Side-chain preferences of a minibinder designed against RaiA

The target was the ribosome-associated translation inhibitor RaiA from Moritella, possibly one domain of it: MTFEITSKEIKVTAPMREKLAMKYAKLERFNIPMINPHVTITKDKNCIKKLEASIHLPQGQLLAVSEGEDLYAAITILGQKLERQLNKYSDKHAAHSSGKEQCRAGVISGEELPDEKVSDDELEVAEY

The starting design was a minibinder of 70 residues: GLRRMLRRAQRIAERTRRTMYPILRRIMEEGARLGGEFERRADRLEDFYFAFMNFMDSLIERLEERIAAQ

The site was largely helical, with target Pro15, Met22 and Tyr72 offering packing surfaces among charged side chains. The binder's first helix ran from target Ala14 past Glu18 to Arg29, while its second met target Lys19, Lys23, Lys26 and Tyr72. All structures and outcomes here were computed predictions, not laboratory measurements. Each candidate was made by mutating the incumbent, the best binder so far, and was compared with it.

The first candidate was p.Tyr21Gln + p.Met53Lys + p.Arg62Leu. Binder Tyr21 had rested against target Glu18 and Met22, and Met53 against target Pro15, while Arg62 had no lasting contact. The candidate came out far behind in the prediction and could not be placed reliably. Exchanging two packing side chains for polar ones may have removed needed hydrophobic surface.

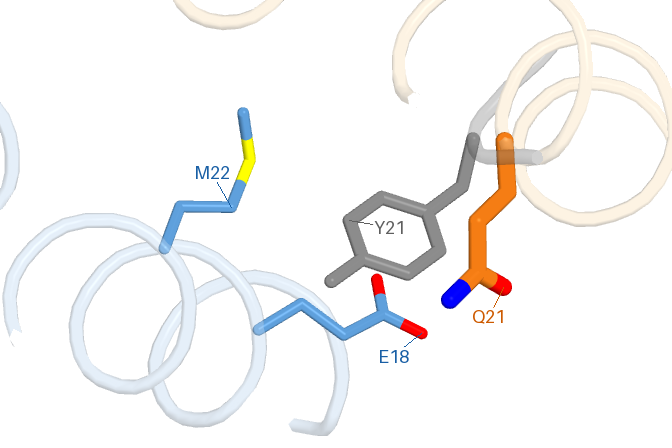
The p.Tyr21Gln mutation is overlaid on the earlier pose beside target Glu18 and Met22, with the old side chain gray, the new one orange and target residues blue. Each close-up shows one of several predicted models, with close polar atoms joined by dashes; the description keeps to bonds found in a majority of the models.

Next came p.Arg17Phe + p.Tyr21Thr + p.Asn54Ser. Binder Arg17 had lain against target Ala14 and Pro15 and formed a salt bridge with Glu18; Tyr21 had covered target Glu18 and Met22, and Asn54 target Tyr72. This combination came out ahead and became the incumbent. In a shifted pose, Phe17 kept the arginine's packing, Thr21 touched target Glu18, and Ser54 added a hydrogen bond to target Asp70. Binder Arg25 took over the salt bridge and Phe50 also reached target Glu18, although Met28 left target Met22. Aromatic packing with the charge pairing preserved may explain the gain, but no mutation was isolated.

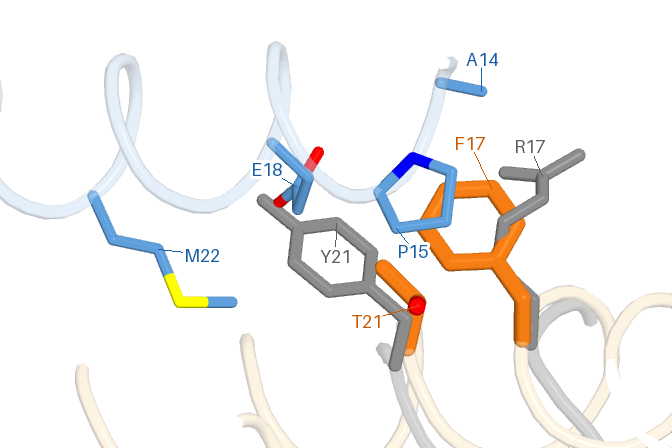
Mutations p.Arg17Phe + p.Tyr21Thr appear with target Ala14, Pro15, Glu18 and Met22.

In the second helix, p.Asp43Glu lengthened an acid paired with target Lys26. The prediction was about level. The salt bridge persisted, suggesting that the flexible lysine accommodated either length.

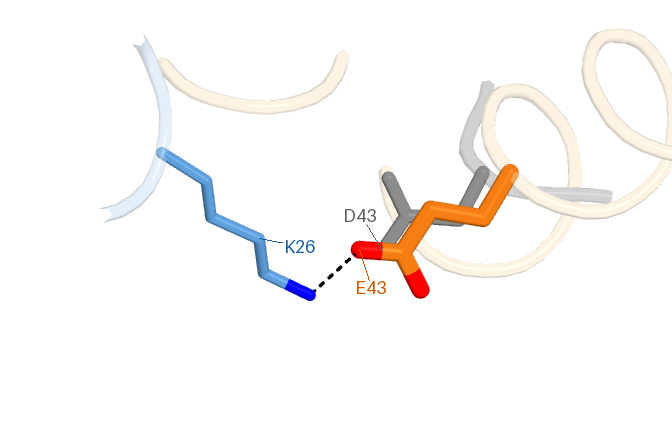
The p.Asp43Glu mutation appears with target Lys26.

The candidate p.Thr21Ile + p.Leu24Phe + p.Glu39Ala altered residues touching target Glu18, Met22 and, faintly, Arg29, respectively. It fell far behind. Binder Ile21 still met target Glu18, but Phe50 no longer did; Phe24 only grazed target Met22, and Ala39 had no regular partner. Added bulk on the first helix may have spoiled the fit.

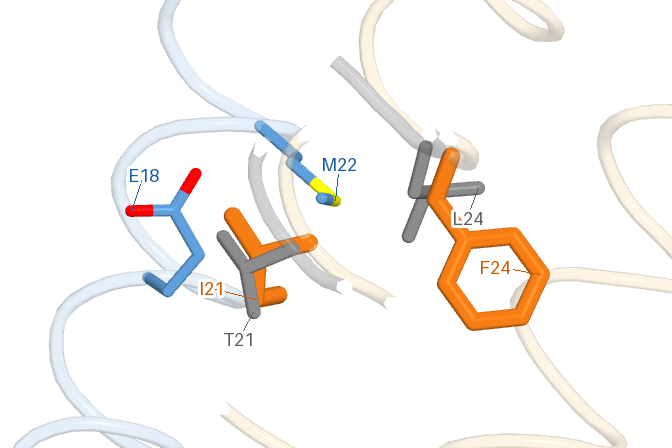
Target Glu18 and Met22 accompany p.Thr21Ile + p.Leu24Phe.

In p.Glu46Gln + p.Asp47Tyr + p.Ser54Ile, all changes lay on the second helix. Binder Glu46 had touched target Met22 and paired with Lys23, Asp47 had brushed target Lys19 and Thr76, and Ser54 had engaged target Asp70 and Tyr72. The prediction put this candidate far behind, without a dependable pose. Removing acids near lysines and removing the serine hydroxyl were both plausible causes.

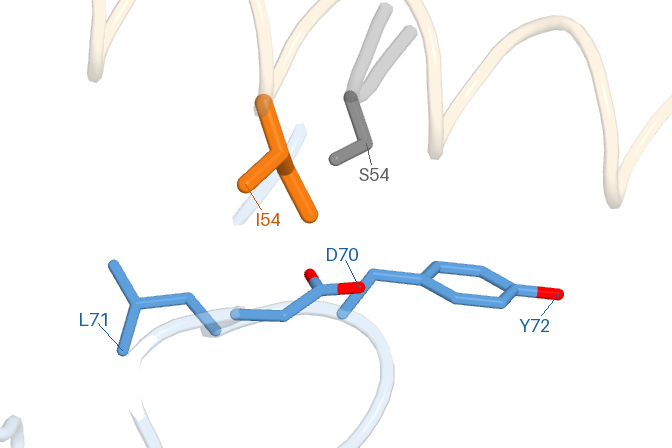
The p.Ser54Ile mutation appears with target Asp70, Leu71 and Tyr72.

Alone, p.Thr21Leu replaced the threonine resting on target Glu18. It came out behind. Leucine touched the same residue, so the contacts offered no explanation, though a small polar side chain may better suit a charged neighbour.

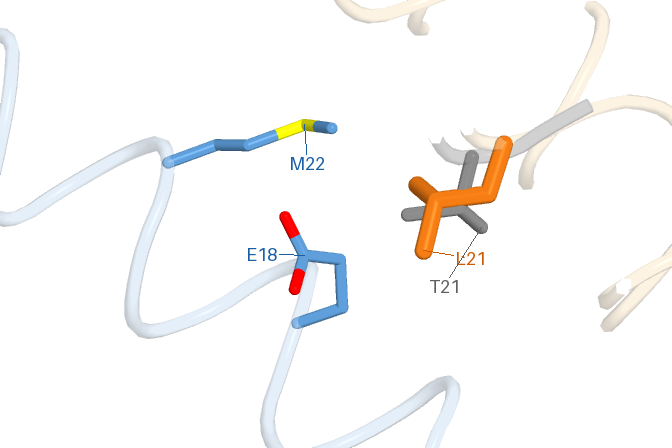
Target Glu18 and Met22 accompany p.Thr21Leu.

The pair p.Arg25Lys + p.Phe50Ile changed the salt-bridge partner of target Glu18 and the ring seated among target Glu18, Lys19, Met22 and Tyr72. It finished far behind, with its placement uncertain. Because lysine retained the charge, losing the broad, flat ring seemed the likelier cause.

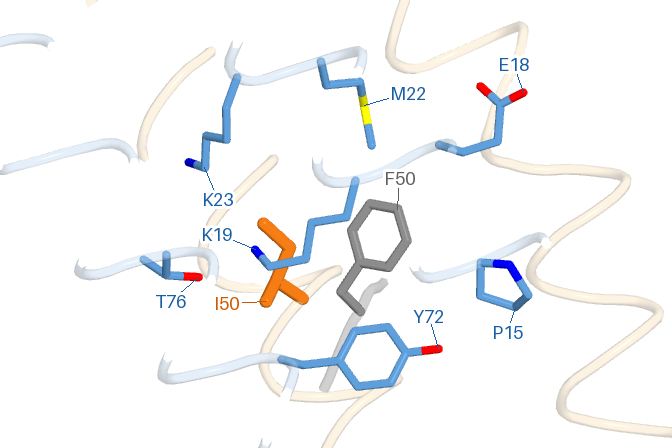
The p.Phe50Ile mutation appears with target residues including Lys19, Met22 and Tyr72.

With p.Glu46Leu + p.Phe50Met, aliphatic side chains replaced that ring and the acid paired with target Lys23. The result lay far behind the incumbent, and no trustworthy pose emerged. Hydrophobic character alone was apparently insufficient at this pair of positions.

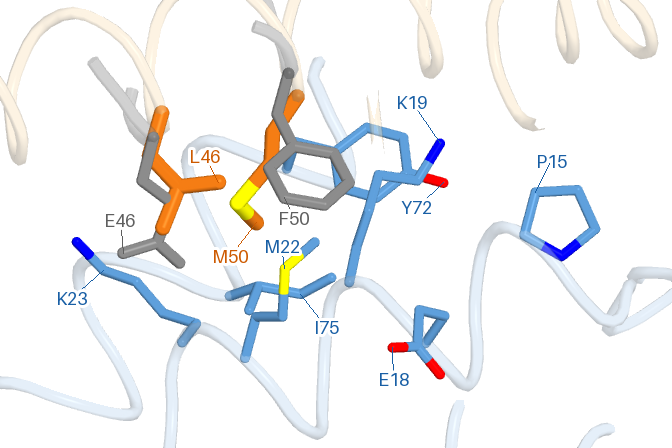
Mutations p.Glu46Leu + p.Phe50Met appear with target residues including Met22, Lys23 and Tyr72.

On the first helix, p.Leu24Asp + p.Arg25Tyr changed the residues contacting target Met22 and Glu18, respectively. This candidate came out behind. Both new side chains and binder Met28 touched target Met22, but target Glu18 lost its salt bridge and its contact with binder Phe50. Those losses, or placing an acid against methionine, probably outweighed the added packing.

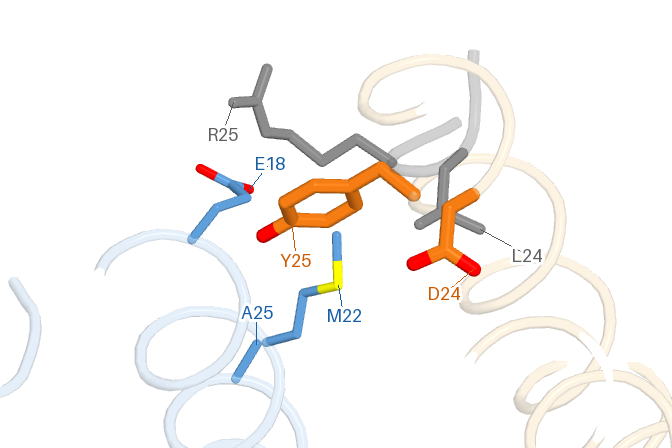
Target Glu18, Met22 and Ala25 accompany p.Leu24Asp + p.Arg25Tyr.

The candidate p.Arg25Lys + p.Phe50Tyr exchanged the base facing target Glu18 and added a hydroxyl to the ring contacting target Glu18, Lys19, Met22 and Tyr72. It ended behind in the prediction. Binder Lys25 kept the salt bridge, whereas Tyr50 retained only target Lys19 and Tyr72. The hydroxyl may have prevented the ring from settling against the methionine.

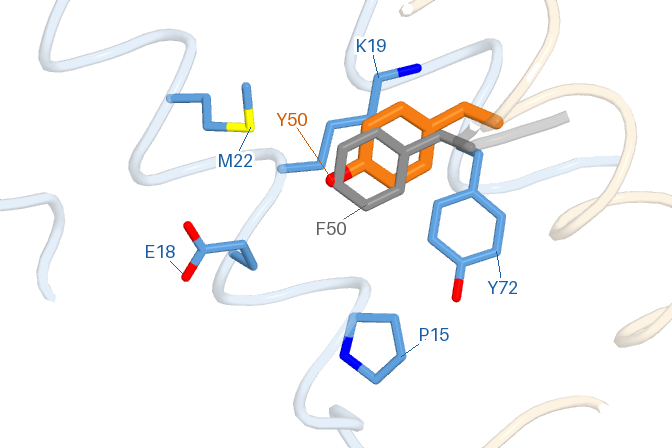
The p.Phe50Tyr mutation appears with target Pro15, Glu18, Lys19, Met22 and Tyr72.

Aromatic residues entered with p.Met28Tyr + p.Ala32Trp + p.Glu46Tyr. Binder Met28 had grazed target Arg29, Ala32 had rested on it, and Glu46 had engaged target Met22 and Lys23. The prediction placed the candidate behind. The pose moved: all the new rings met target Met22, Trp32 also covered target Ala25, Lys26 and Arg29, and Tyr46 hydrogen-bonded to target Glu18. However, binder Leu24 and Phe50 left target Met22 and the bridge to target Lys23 disappeared, suggesting that the rings displaced more useful contacts.

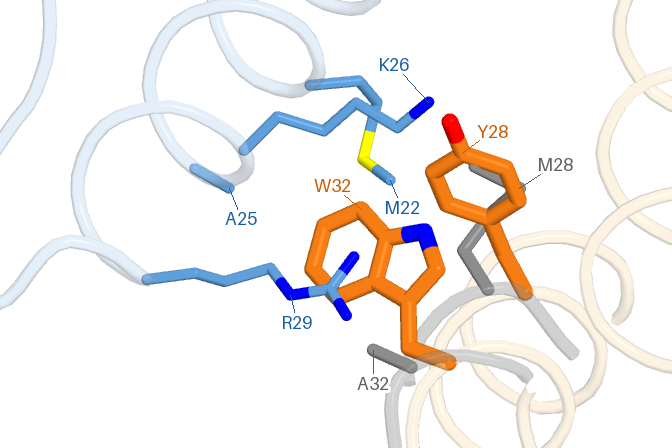
Target Met22, Ala25, Lys26 and Arg29 accompany p.Met28Tyr + p.Ala32Trp.

Then p.Leu24Phe + p.Arg25Gly replaced the leucine on target Met22 and the arginine paired with target Glu18. It came out behind. Both new residues merely skimmed target Met22. Binder Glu39 gained a bridge to target Lys26, and Asp47 bonded to target Lys19 and Thr76, but these apparently could not offset the lost arginine or glycine's weak helix propensity.

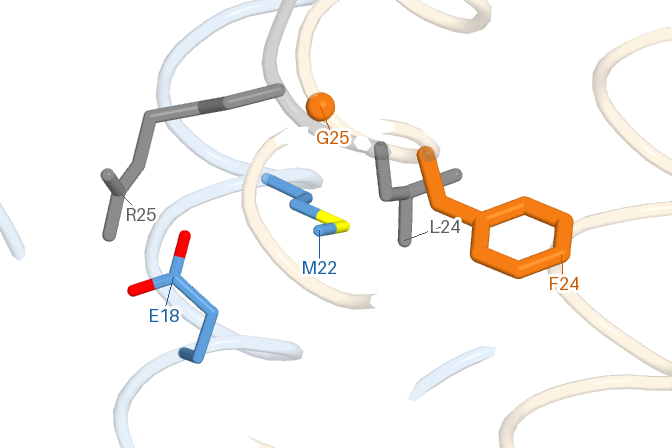
Mutations p.Leu24Phe + p.Arg25Gly appear with target Glu18 and Met22.

The pair p.Leu24Phe + p.Glu46Gln changed two neighbours of target Met22, the latter also paired with target Lys23. It drew roughly level with the incumbent. Binder Phe24 made no sustained contact, while Gln46 kept its packing and hydrogen-bonded to the lysine. The new bonds of binder Glu39 and Asp47 recurred, perhaps compensating. This made Gly25 the likelier liability in the preceding candidate.

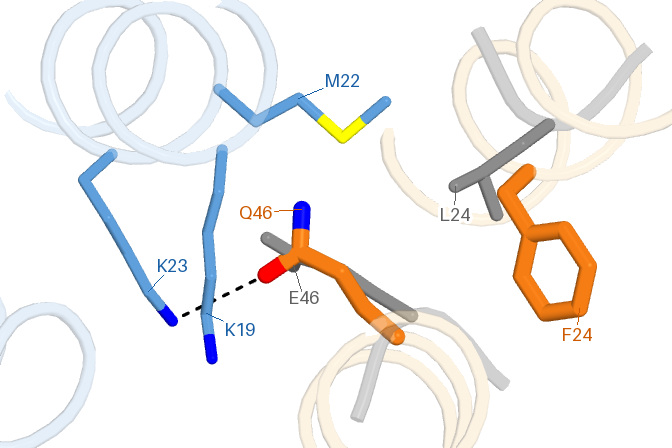
Target Lys19, Met22 and Lys23 accompany p.Leu24Phe + p.Glu46Gln.

In p.Glu46Val + p.Phe50Glu, the partner of target Lys23 became nonpolar and the ring between target Met22 and Tyr72 became acidic. The candidate landed far behind and lacked a credible pose. Burying a carboxylate in the ring's place was probably costly.

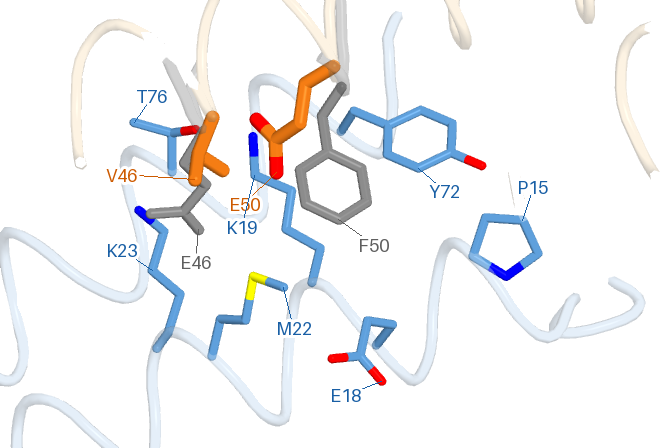
Mutations p.Glu46Val + p.Phe50Glu are overlaid on the earlier pose with target residues including Met22, Lys23 and Tyr72.

Another pair, p.Asp43Glu + p.Phe50Asn, altered the partner of target Lys26 and the same ring. It came out far behind, with no reliable position on the target. Since Glu43 alone had been neutral, the small, polar Asn50 was the probable cause.

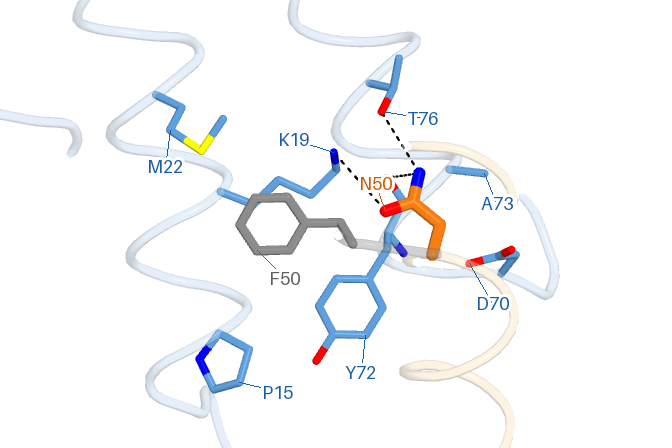
The p.Phe50Asn mutation appears with target residues including Pro15, Lys19, Met22 and Tyr72.

The candidate p.Glu46Asp + p.Phe50Glu + p.Asp57Asn changed the partner of target Lys23, the central ring, and an aspartate hydrogen-bonded to target Tyr72. In the prediction it was far behind. Its placement was unresolved, consistent with loss of the ring, although the other mutations could have contributed.

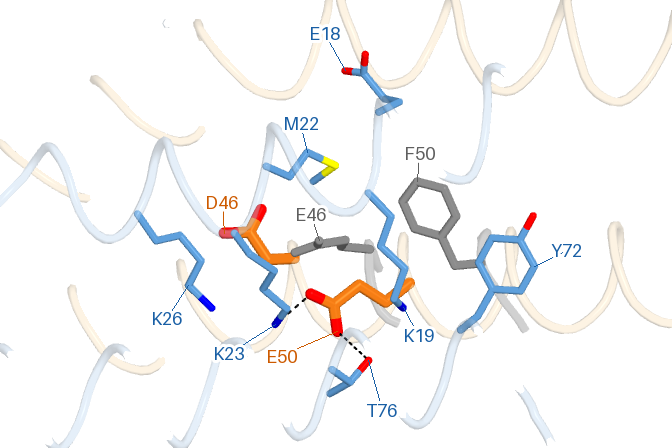
Mutations p.Glu46Asp + p.Phe50Glu appear with target residues including Met22, Lys23 and Tyr72.

The single mutation p.Asp57Glu lengthened the acid bonded to target Tyr72. It came out far ahead and was carried forward. Binder Glu57 both hydrogen-bonded to and lay against target Thr13 and Tyr72, so the extra methylene apparently let it span a loop and a helix. Binder Glu39 again bridged to target Lys26, and Asp47 engaged target Lys19 and Thr76. These secondary contacts had appeared earlier without a net gain, leaving the longer reach as the likelier explanation.

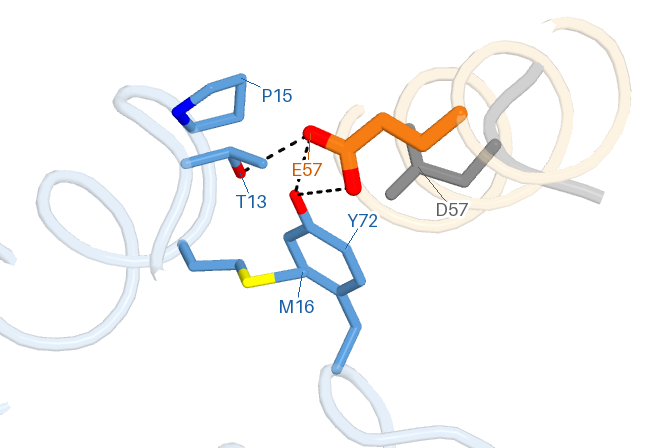
Target Thr13, Pro15, Met16 and Tyr72 accompany p.Asp57Glu.

With p.Arg26Ala + p.Met53Phe, the changes fell on a binder arginine without a regular partner and the methionine on target Pro15. The prediction put this candidate ahead, making it the incumbent. Binder Ala26 also had no lasting contact, and Phe53 lay on the proline. Aromatic rings often stack well against proline, a plausible reason, although helix stabilization by alanine could not be excluded.

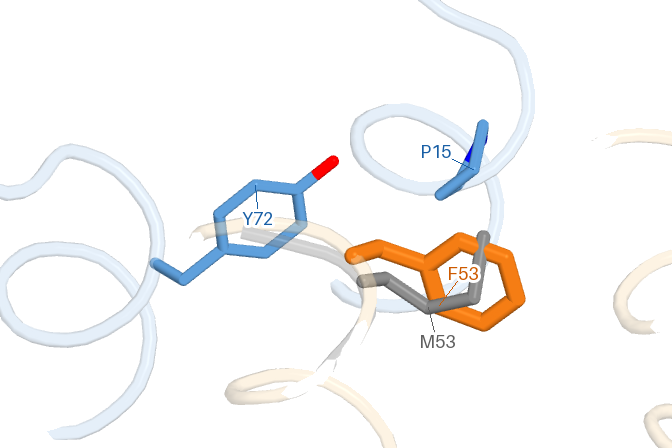
The p.Met53Phe mutation appears with target Pro15 and Tyr72.

The candidate p.Met28Tyr + p.Phe50Gln replaced a methionine grazing target Arg29 and the ring now contacting target Pro15, Glu18, Lys19, Met22 and Tyr72. It came out far behind. Binder Gln50 kept only target Lys19 and Tyr72, Tyr28 replaced Leu24 on target Met22, and Asp47 lost its bond to target Thr76. A ring added elsewhere apparently could not substitute for the central one.

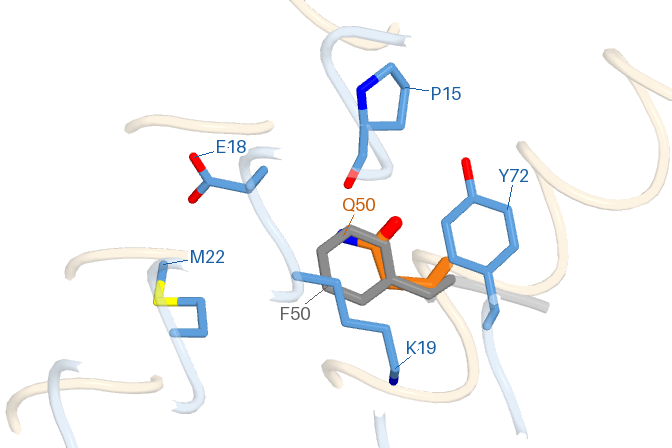
Target Pro15, Glu18, Lys19, Met22 and Tyr72 accompany p.Phe50Gln.

The best design carried p.Arg17Phe + p.Tyr21Thr + p.Arg26Ala + p.Met53Phe + p.Asn54Ser + p.Asp57Glu and came out far ahead of the start, with a confidently predicted interface. Its sequence was: GLRRMLRRAQRIAERTFRTMTPILRAIMEEGARLGGEFERRADRLEDFYFAFFSFMESLIERLEERIAAQ

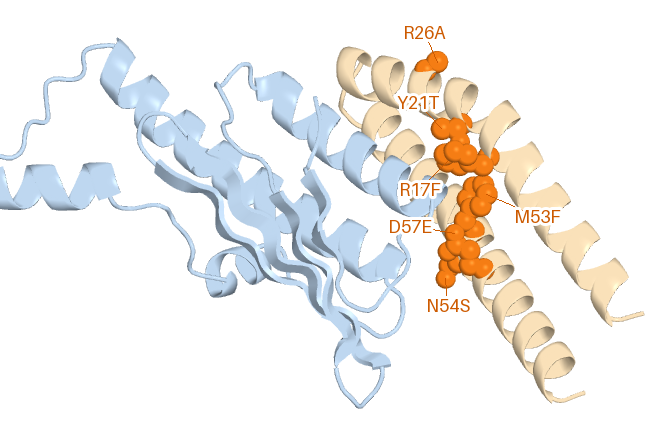
The final complex shows the target in pale blue and the binder in pale orange, with side chains changed from the start as orange spheres.

Overall, the predictions favored phenylalanine at binder position 50, seated among target Pro15, Glu18, Lys19, Met22 and Tyr72. Every candidate replacing it fell behind, the tyrosine candidate least, although all carried other mutations. Around it, the favored binder placed Phe17 and Phe53 on target Pro15, Leu24 on target Met22, and the small hydroxyl residues Thr21 and Ser54 beside target Glu18 and Asp70, respectively.

Among polar contacts, the predictions favored a base at binder position 25 for target Glu18, and acids at 43, 46 and 47 for target Lys26, Lys23 and Lys19. Either acid served at 43, and glutamine appeared tolerable at 46. The clearest single gain was glutamate at 57, long enough to reach both target Thr13 and Tyr72. The changes to avoid were replacing the central ring, putting a larger aliphatic residue at 21, removing the positive charge at 25, and crowding target Met22 with additional aromatics.